Nanobody substitutions at a helical site on CdiI

A tyrosine on one helix of the target, CdiI, lay at the heart of this site, among leucines and a valine. Nearby, a second helical stretch presented an arginine surrounded by acidic residues. The binder was a nanobody of 126 residues.

Target sequence: MRIELESEAGVLRFLVKSTGAKNYFFDFDIVCDWNKKFSGCLPDRLFCSLNFDDIKRLVEYFYRHKLSVLADKVDGTLVFMPLENDFQIRFMAGEADSLEEGCFWIGFLFNFGGKDEDSSNVYFGFEASIDFSAVDDFCSSLRELIPDK

Starting nanobody: DVQLVESGGGLVQAGGSLRLSCAASGFTFDLGYDYWGRQAPGKGREWVSGILWSSGATAYASSVKGRFTISRDNAKNTLYLQMNNLKPEDTALYYCVKVYPPRRSLPPGGGDIEYWGQGTQVTVSS

Predicted structure:
Amino acid sequence: MRIELESEAGVLRFLVKSTGAKNYFFDFDIVCDWNKKFSGCLPDRLFCSLNFDDIKRLVEYFYRHKLSVLADKVDGTLVFMPLENDFQIRFMAGEADSLEEGCFWIGFLFNFGGKDEDSSNVYFGFEASIDFSAVDDFCSSLRELIPDK
Amino acid sequence: DVQLVESGGGLVQAGGSLRLSCAASGFTFDLGYDYWGRQAPGKGREWVSGILWSSGATAYASSVKGRFTISRDNAKNTLYLQMNNLKPEDTALYYCVKVYPPRRSLPPGGGDIEYWGQGTQVTVSS
Repeated sequence: MRIELESEAGVLRFLVKSTGAKNYFFDFDIVCDWNKKFSGCLPDRLFCSLNFDDIKRLVEYFYRHKLSVLADKVDGTLVFMPLENDFQIRFMAGEADSLEEGCFWIGFLFNFGGKDEDSSNVYFGFEASIDFSAVDDFCSSLRELIPDK
Repeated sequence: DVQLVESGGGLVQAGGSLRLSCAASGFTFDLGYDYWGRQAPGKGREWVSGILWSSGATAYASSVKGRFTISRDNAKNTLYLQMNNLKPEDTALYYCVKVYPPRRSLPPGGGDIEYWGQGTQVTVSS
């Protein structure tokens, strides 16, 4: 199953490696298909682990931010972090005319540091614009991982 | 099988109040949001207010902020819109919408699934 987040920086493709092994965890390779201008200068393959709660919260954070942008009420930075803290998404300013027509900026920060209390976090990533349509497609793809029951 | 039924519309004097309800049935998924939209005669649809199902976070169009309040009763599966200090420009057909990400077996390009009510008319006289 392929899950894609399209942005002006390129496409992040979440490729499922394993499922259910860690109490409903999904292990992903994130294949980064950067725009040609950045190709060869940035890491193009990373790892993350998400549980069902992380996936649900990620969808909710994207929806929450869409509504905030539509209401012209983005006043601070909403930050998503999964349980394993493999990355952060920082939700930033945007513009929207409707639920179908809008965009906002995100900061997507990969964590190359350790995951325990004594390890330093080391972030690198990008800031880019994401269209509402790309958000909707990404959220729909994430939904496929969650059982209906 | 999702059904949405709006009620509570009517004729009201400017400065008055109305409470709209949207009762939902047949719905079993808990990840998404509700919103109220409206459509005035001869105009396009306008988003009014939304509320996330899980967190209860709310958002409002600038034209109604401070006057309208969106809420949910999860036990009754009912969405509300309390409308205070109504103005003639609030005259419209008000409708509720439930939005959640779909499961898809079809080609990409899909958005969220939307279920729509038929609407309830609000008319504000000067």

All structures and outcomes here were computed, so they are plausible predictions that no experiment has checked. Residues are numbered sequentially along each chain, without an antibody numbering scheme. Every substitution was in the nanobody, and each mutant was built on and compared with the best design so far.

1. The first mutant was F29Y + R103Y. In CDR1, F29 rested against the target's R143. In CDR3, R103 also lay against R143, formed a salt bridge with target D148 and hydrogen-bonded to the backbone of target I146. Predicted binding was weaker, and no reliable pose emerged. Tyrosine cannot form that salt bridge, a plausible cost, although F29Y may also have contributed.

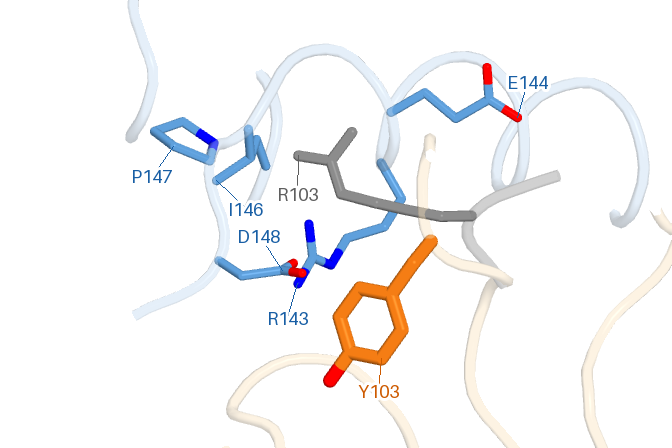
R103Y near target R143, I146 and D148, with the old side chain in gray, the new one in orange and target residues in blue. These views use one predicted model apiece and draw its polar contacts as dashes; the description keeps to bonds found in a majority of the models.

2. R104F changed a CDR3 residue whose backbone hydrogen-bonded to the target's E144. The mutant ranked far worse, and its position on the target was uncertain. A backbone bond does not itself require arginine, so the rigid ring may have been hard to accommodate in this part of the loop.

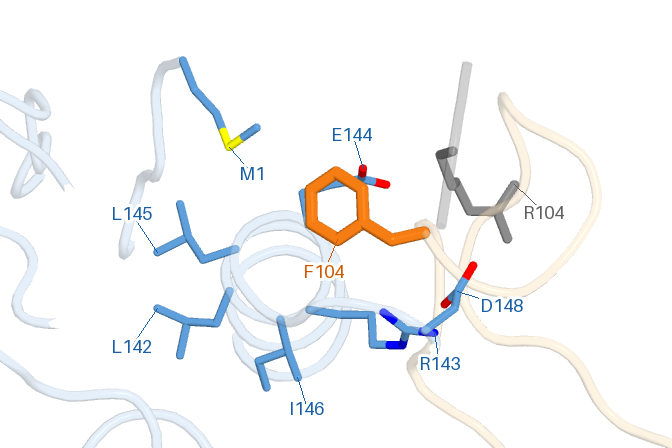
R104F overlaid on the earlier pose, near target M1, R143 and E144.

3. G32L added a side chain in CDR1, where glycine only grazed the target's Y63. The modelled interaction got much weaker, with no dependable pose. Leucine may have crowded the helix or disfavored a backbone shape that glycine allowed.

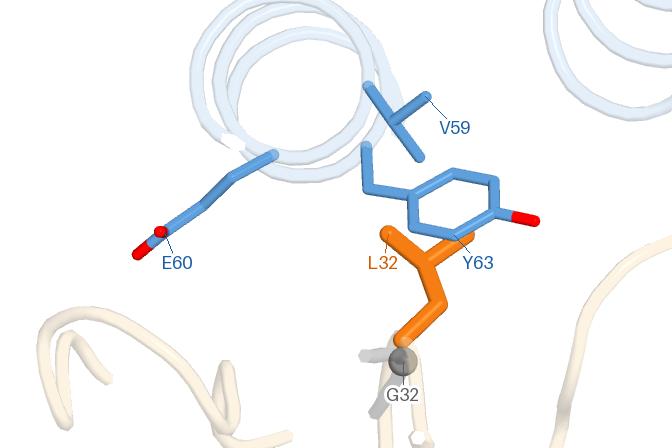
G32L overlaid on the earlier pose, beside target V59, E60 and Y63.

4. P102G removed a CDR3 proline that leaned on the target's S140. This was predicted to strengthen binding greatly, and the mutant became the best design so far. G102 only brushed target S140, R143 and E144, but the nanobody's G111 gained a backbone hydrogen bond to S140. Removing the ring probably let the loop settle more favorably against the helix.

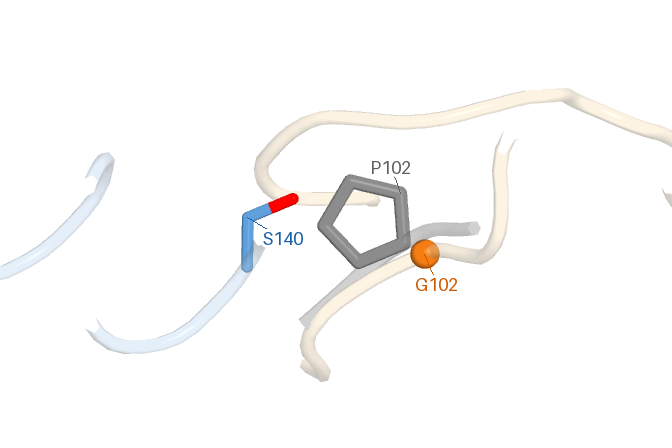
P102G beside target S140.

5. L31V + L52N altered two leucines facing the same target helix. L31 in CDR1 touched K56 and V59, while L52 in CDR2 lay across E60, Y63, R64 and L67. Predicted binding was much weaker, and the complex could not be modelled with confidence. Valine has less reach and asparagine is polar, so either could have eroded the nonpolar packing.

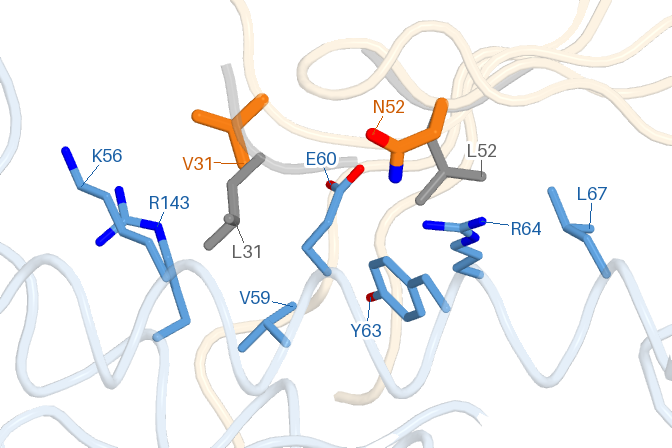
L31V + L52N overlaid on the earlier pose, along target K56, V59, E60, Y63, R64 and L67.

6. P101I replaced the CDR3 proline that touched both Y63 and R143 of the target. The mutant was expected to be a much weaker binder. Isoleucine contacted target V59 and Y63 but no longer R143, which the nanobody's F29 also lost. New polar contacts, including a salt bridge from R104 to target D137, did not compensate. Proline's compact ring probably suited the space between the helices.

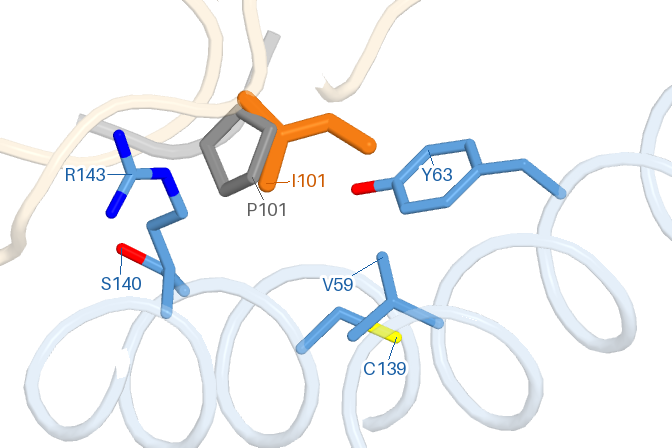
P101I among target V59, Y63, S140 and R143.

7. L52I + D112A combined changes in CDR2 and CDR3. L52 covered target E60, Y63, R64 and L67, while D112 hydrogen-bonded to target Y63 but sat against the negatively charged D136. The modelled interaction got stronger, and both substitutions were carried forward. I52 kept all but the E60 contact, and the nanobody's S54 gained a hydrogen bond to E60 as S55 lost its backbone bond there. A112 still touched D136. Relief of charge repulsion may have outweighed the lost bond to Y63, but neither substitution was tested alone.

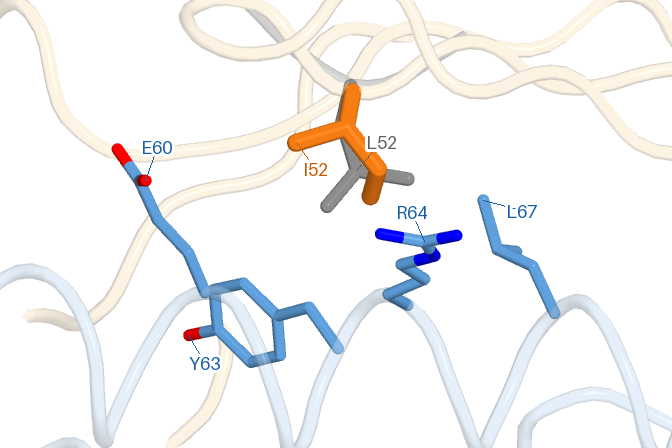
L52I against target E60, Y63, R64 and L67.

8. Next came Y35Q + G102L. Y35 in CDR1 rested on the target's L99, and the backbone of G102 by now hydrogen-bonded to target S140. The pair ranked far worse. Q35 merely skimmed target L67, L70 and L99, whereas L102 kept the backbone bond. Lost aromatic packing, added bulk in CDR3, or both could have been responsible.

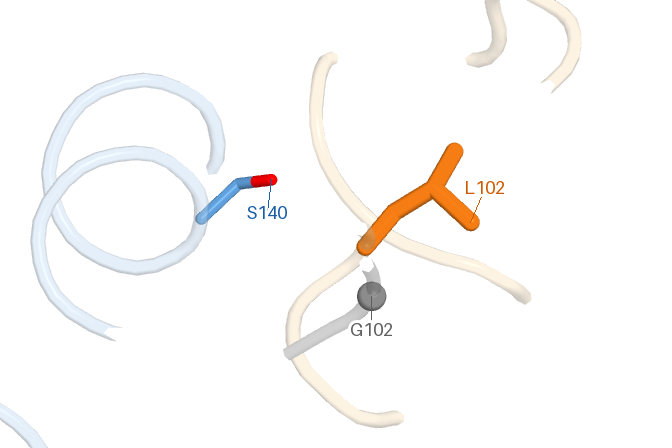
G102L beside target S140.

9. I52W + P101Y introduced two aromatic rings. I52 had contacted the target's Y63, R64 and L67, and P101 its Y63 and R143. Predicted binding was far weaker, and no convincing pose was found. Both positions already lay against Y63, so there may have been too little room for one or both rings.

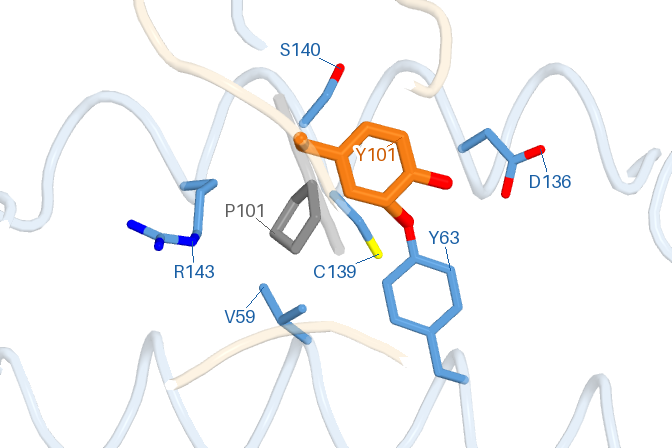
P101Y among target V59, Y63, D136 and R143.

10. I51R + L106F involved two peripheral residues. I51 in CDR2 scarcely reached the target's L67, and L106 in CDR3 had no consistent contact. This mutant was expected to be a weaker binder. R51 remained marginal, F106 brushed target R2, and the nanobody's R103 stopped packing against R143, although P101 gained target V59. These small shifts did not clearly explain the result.

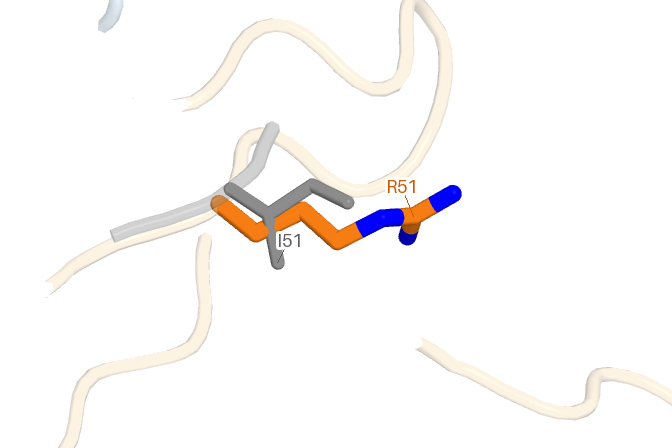
I51R, with no target residue close enough to be drawn.

11. G102V, made alone, changed the glycine whose backbone bonded to the target's S140. The substitution was predicted to weaken binding sharply and left the pose unresolved. Glycine had now outranked both proline and valine in direct comparisons, suggesting that this turn needed its small size or its backbone freedom.

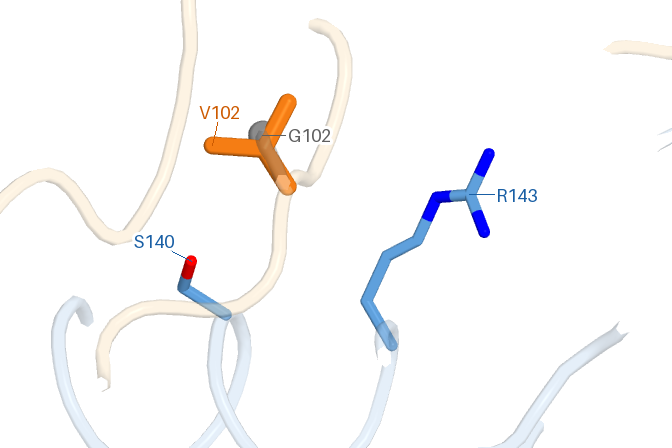
G102V overlaid on the earlier pose, near target S140 and R143.

12. I113V shortened a CDR3 side chain that had no lasting contact with the target. Predicted binding was essentially unchanged, and the substitution was not kept. Valine also stayed clear of the target, though the nanobody's P101 gained a backbone hydrogen bond to target R143. Trimming a methyl group away from the interface apparently mattered little.

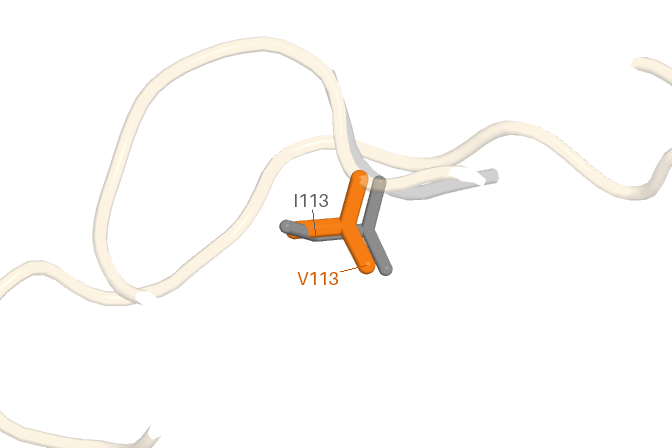
I113V, with no target residue within drawing range.

13. In I52Y + Y100E, the original isoleucine lay on target Y63, R64 and L67, while Y100 in CDR3 only grazed Y63. The modelled interaction got much weaker. Y52 touched target E60, Y63 and R64 but lost L67, and the nanobody's A57 came away from R64. E100 of the nanobody still hardly reached Y63. Poorer packing along the helix was one possible cause, and the new negative charge in CDR3 another.

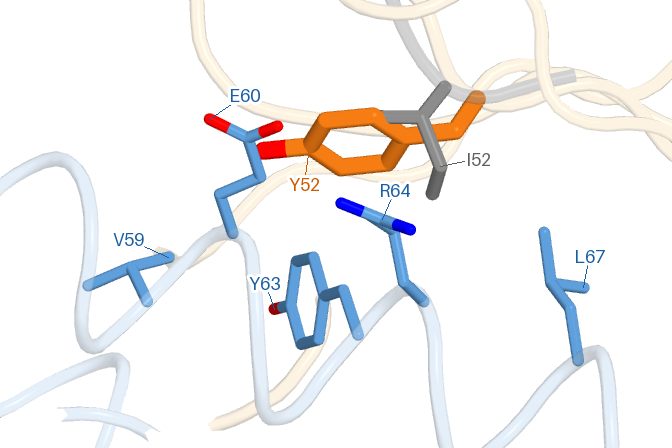
I52Y against target E60, Y63, R64 and L67.

14. P101A put a small side chain in place of the proline spanning target Y63 and R143. The mutant ranked far worse. Alanine kept both contacts, but the nanobody's G102 lost its backbone bond to S140, and L31 replaced F29 against R143. Since both alanine and isoleucine fared poorly here, proline probably helped shape the loop as well as fill space.

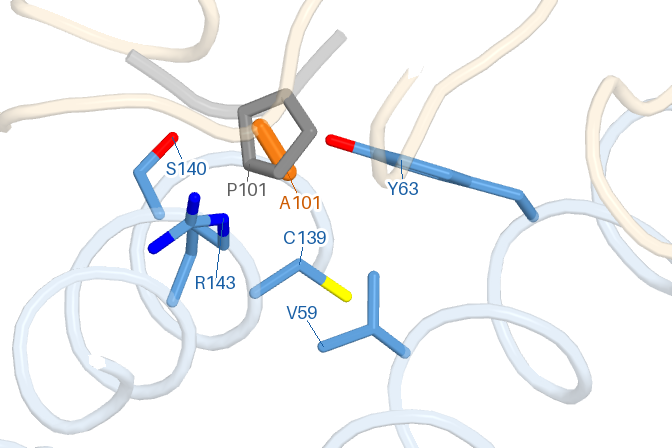
P101A among target Y63, C139, S140 and R143.

15. R104M removed the charge from the residue whose backbone bonded to the target's E144. The mutant ranked about the same and was not adopted. Methionine preserved that bond and touched target S141, while the nanobody's D30 reached target K149. The charge therefore seemed dispensable. Given the earlier phenylalanine result, a flexible, unbranched side chain may have been what suited this position.

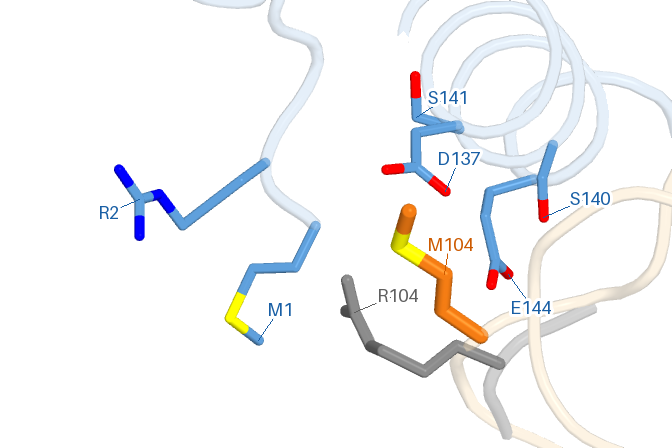
R104M near target D137, S141 and E144.

16. G32N + Y35R changed two CDR1 residues, the glycine skimming target Y63 and the tyrosine resting on target L99. Predicted binding was much weaker, with no trustworthy pose. Arginine would bring a charge to a nonpolar patch, and asparagine, like leucine before it, may not have fitted at position 32. Their effects could not be separated.

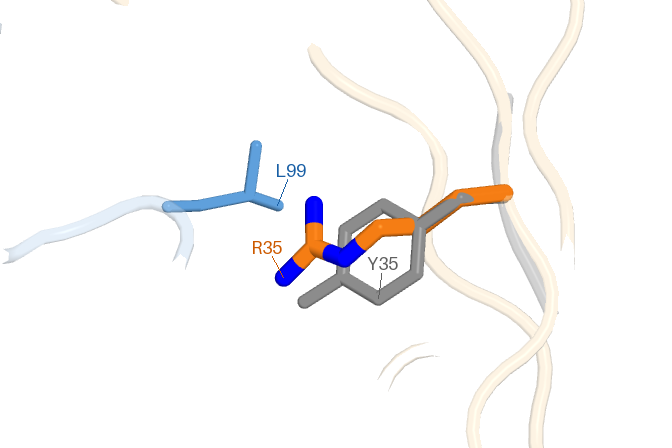
Y35R overlaid on the earlier pose, next to target L99.

17. I52Q + Y100F made the side chain over target Y63, R64 and L67 polar, and removed the hydroxyl from a tyrosine that just reached Y63. The pair was predicted to weaken binding severely, and its placement was uncertain. Glutamine was probably a poor partner for L67, though a role for the missing hydroxyl could not be excluded.

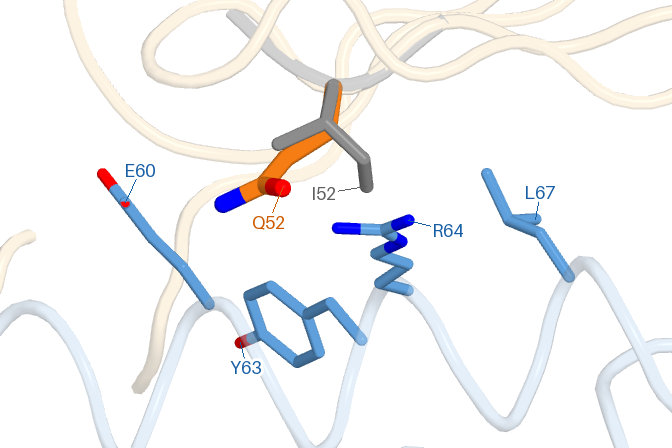
I52Q overlaid on the earlier pose, near target Y63, R64 and L67.

18. R103K exchanged one positive residue for another. R103 lay against the target's R143 and E144 and formed salt bridges with E144 and D148. The modelled interaction stayed about as strong, so arginine was retained. Lysine kept the packing and the D148 bridge, lost the E144 bridge and hydrogen-bonded to the backbone of target I146. Either long, positive side chain appeared to serve.

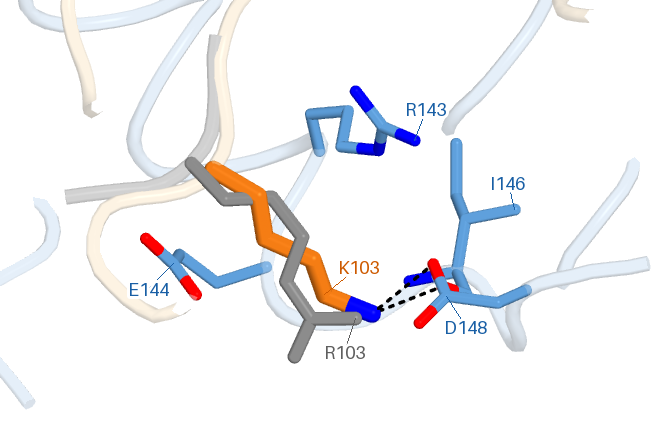
R103K among target R143, E144, I146 and D148.

The best design overall carried L52I + P102G + D112A. It ranked far better than the starting nanobody, and its interface was predicted with moderate confidence.

Final nanobody: DVQLVESGGGLVQAGGSLRLSCAASGFTFDLGYDYWGRQAPGKGREWVSGIIWSSGATAYASSVKGRFTISRDNAKNTLYLQMNNLKPEDTALYYCVKVYPGRRSLPPGGGAIEYWGQGTQVTVSS

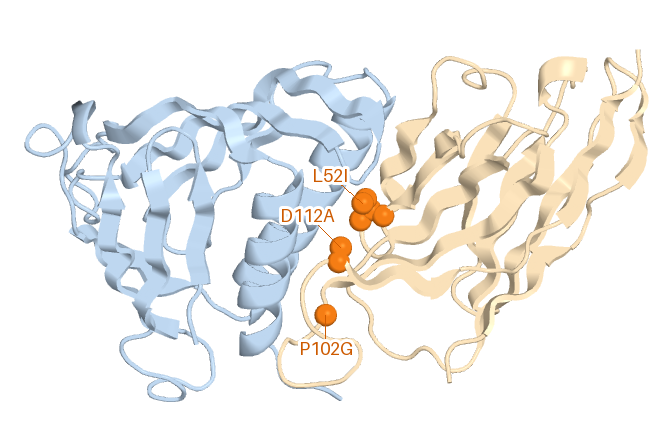
The whole final complex, with the target in pale blue, the nanobody in pale orange and the side chains that differ from the start as orange spheres.

Along the target's V59, Y63, L67, L70 and L99, the predictions favored nonpolar cover, supplied by the nanobody's L31, Y33, Y35, W47 and I52. Y33 and W47 were never varied. A medium aliphatic side chain suited position 52, where polar and aromatic replacements all ranked far worse, as did polar replacements of Y35, though always alongside a second substitution.

Facing the target's S140, R143 and E144, the predictions favored a particular CDR3 backbone, with proline at 101 and glycine at 102. They also favored arginine or lysine at 103 for target D148, a flexible side chain at 104 and, less certainly, a small neutral residue at 112 beside target D136. The clearest things to avoid were replacing P101, adding bulk at G32 or G102, and placing phenylalanine at 104.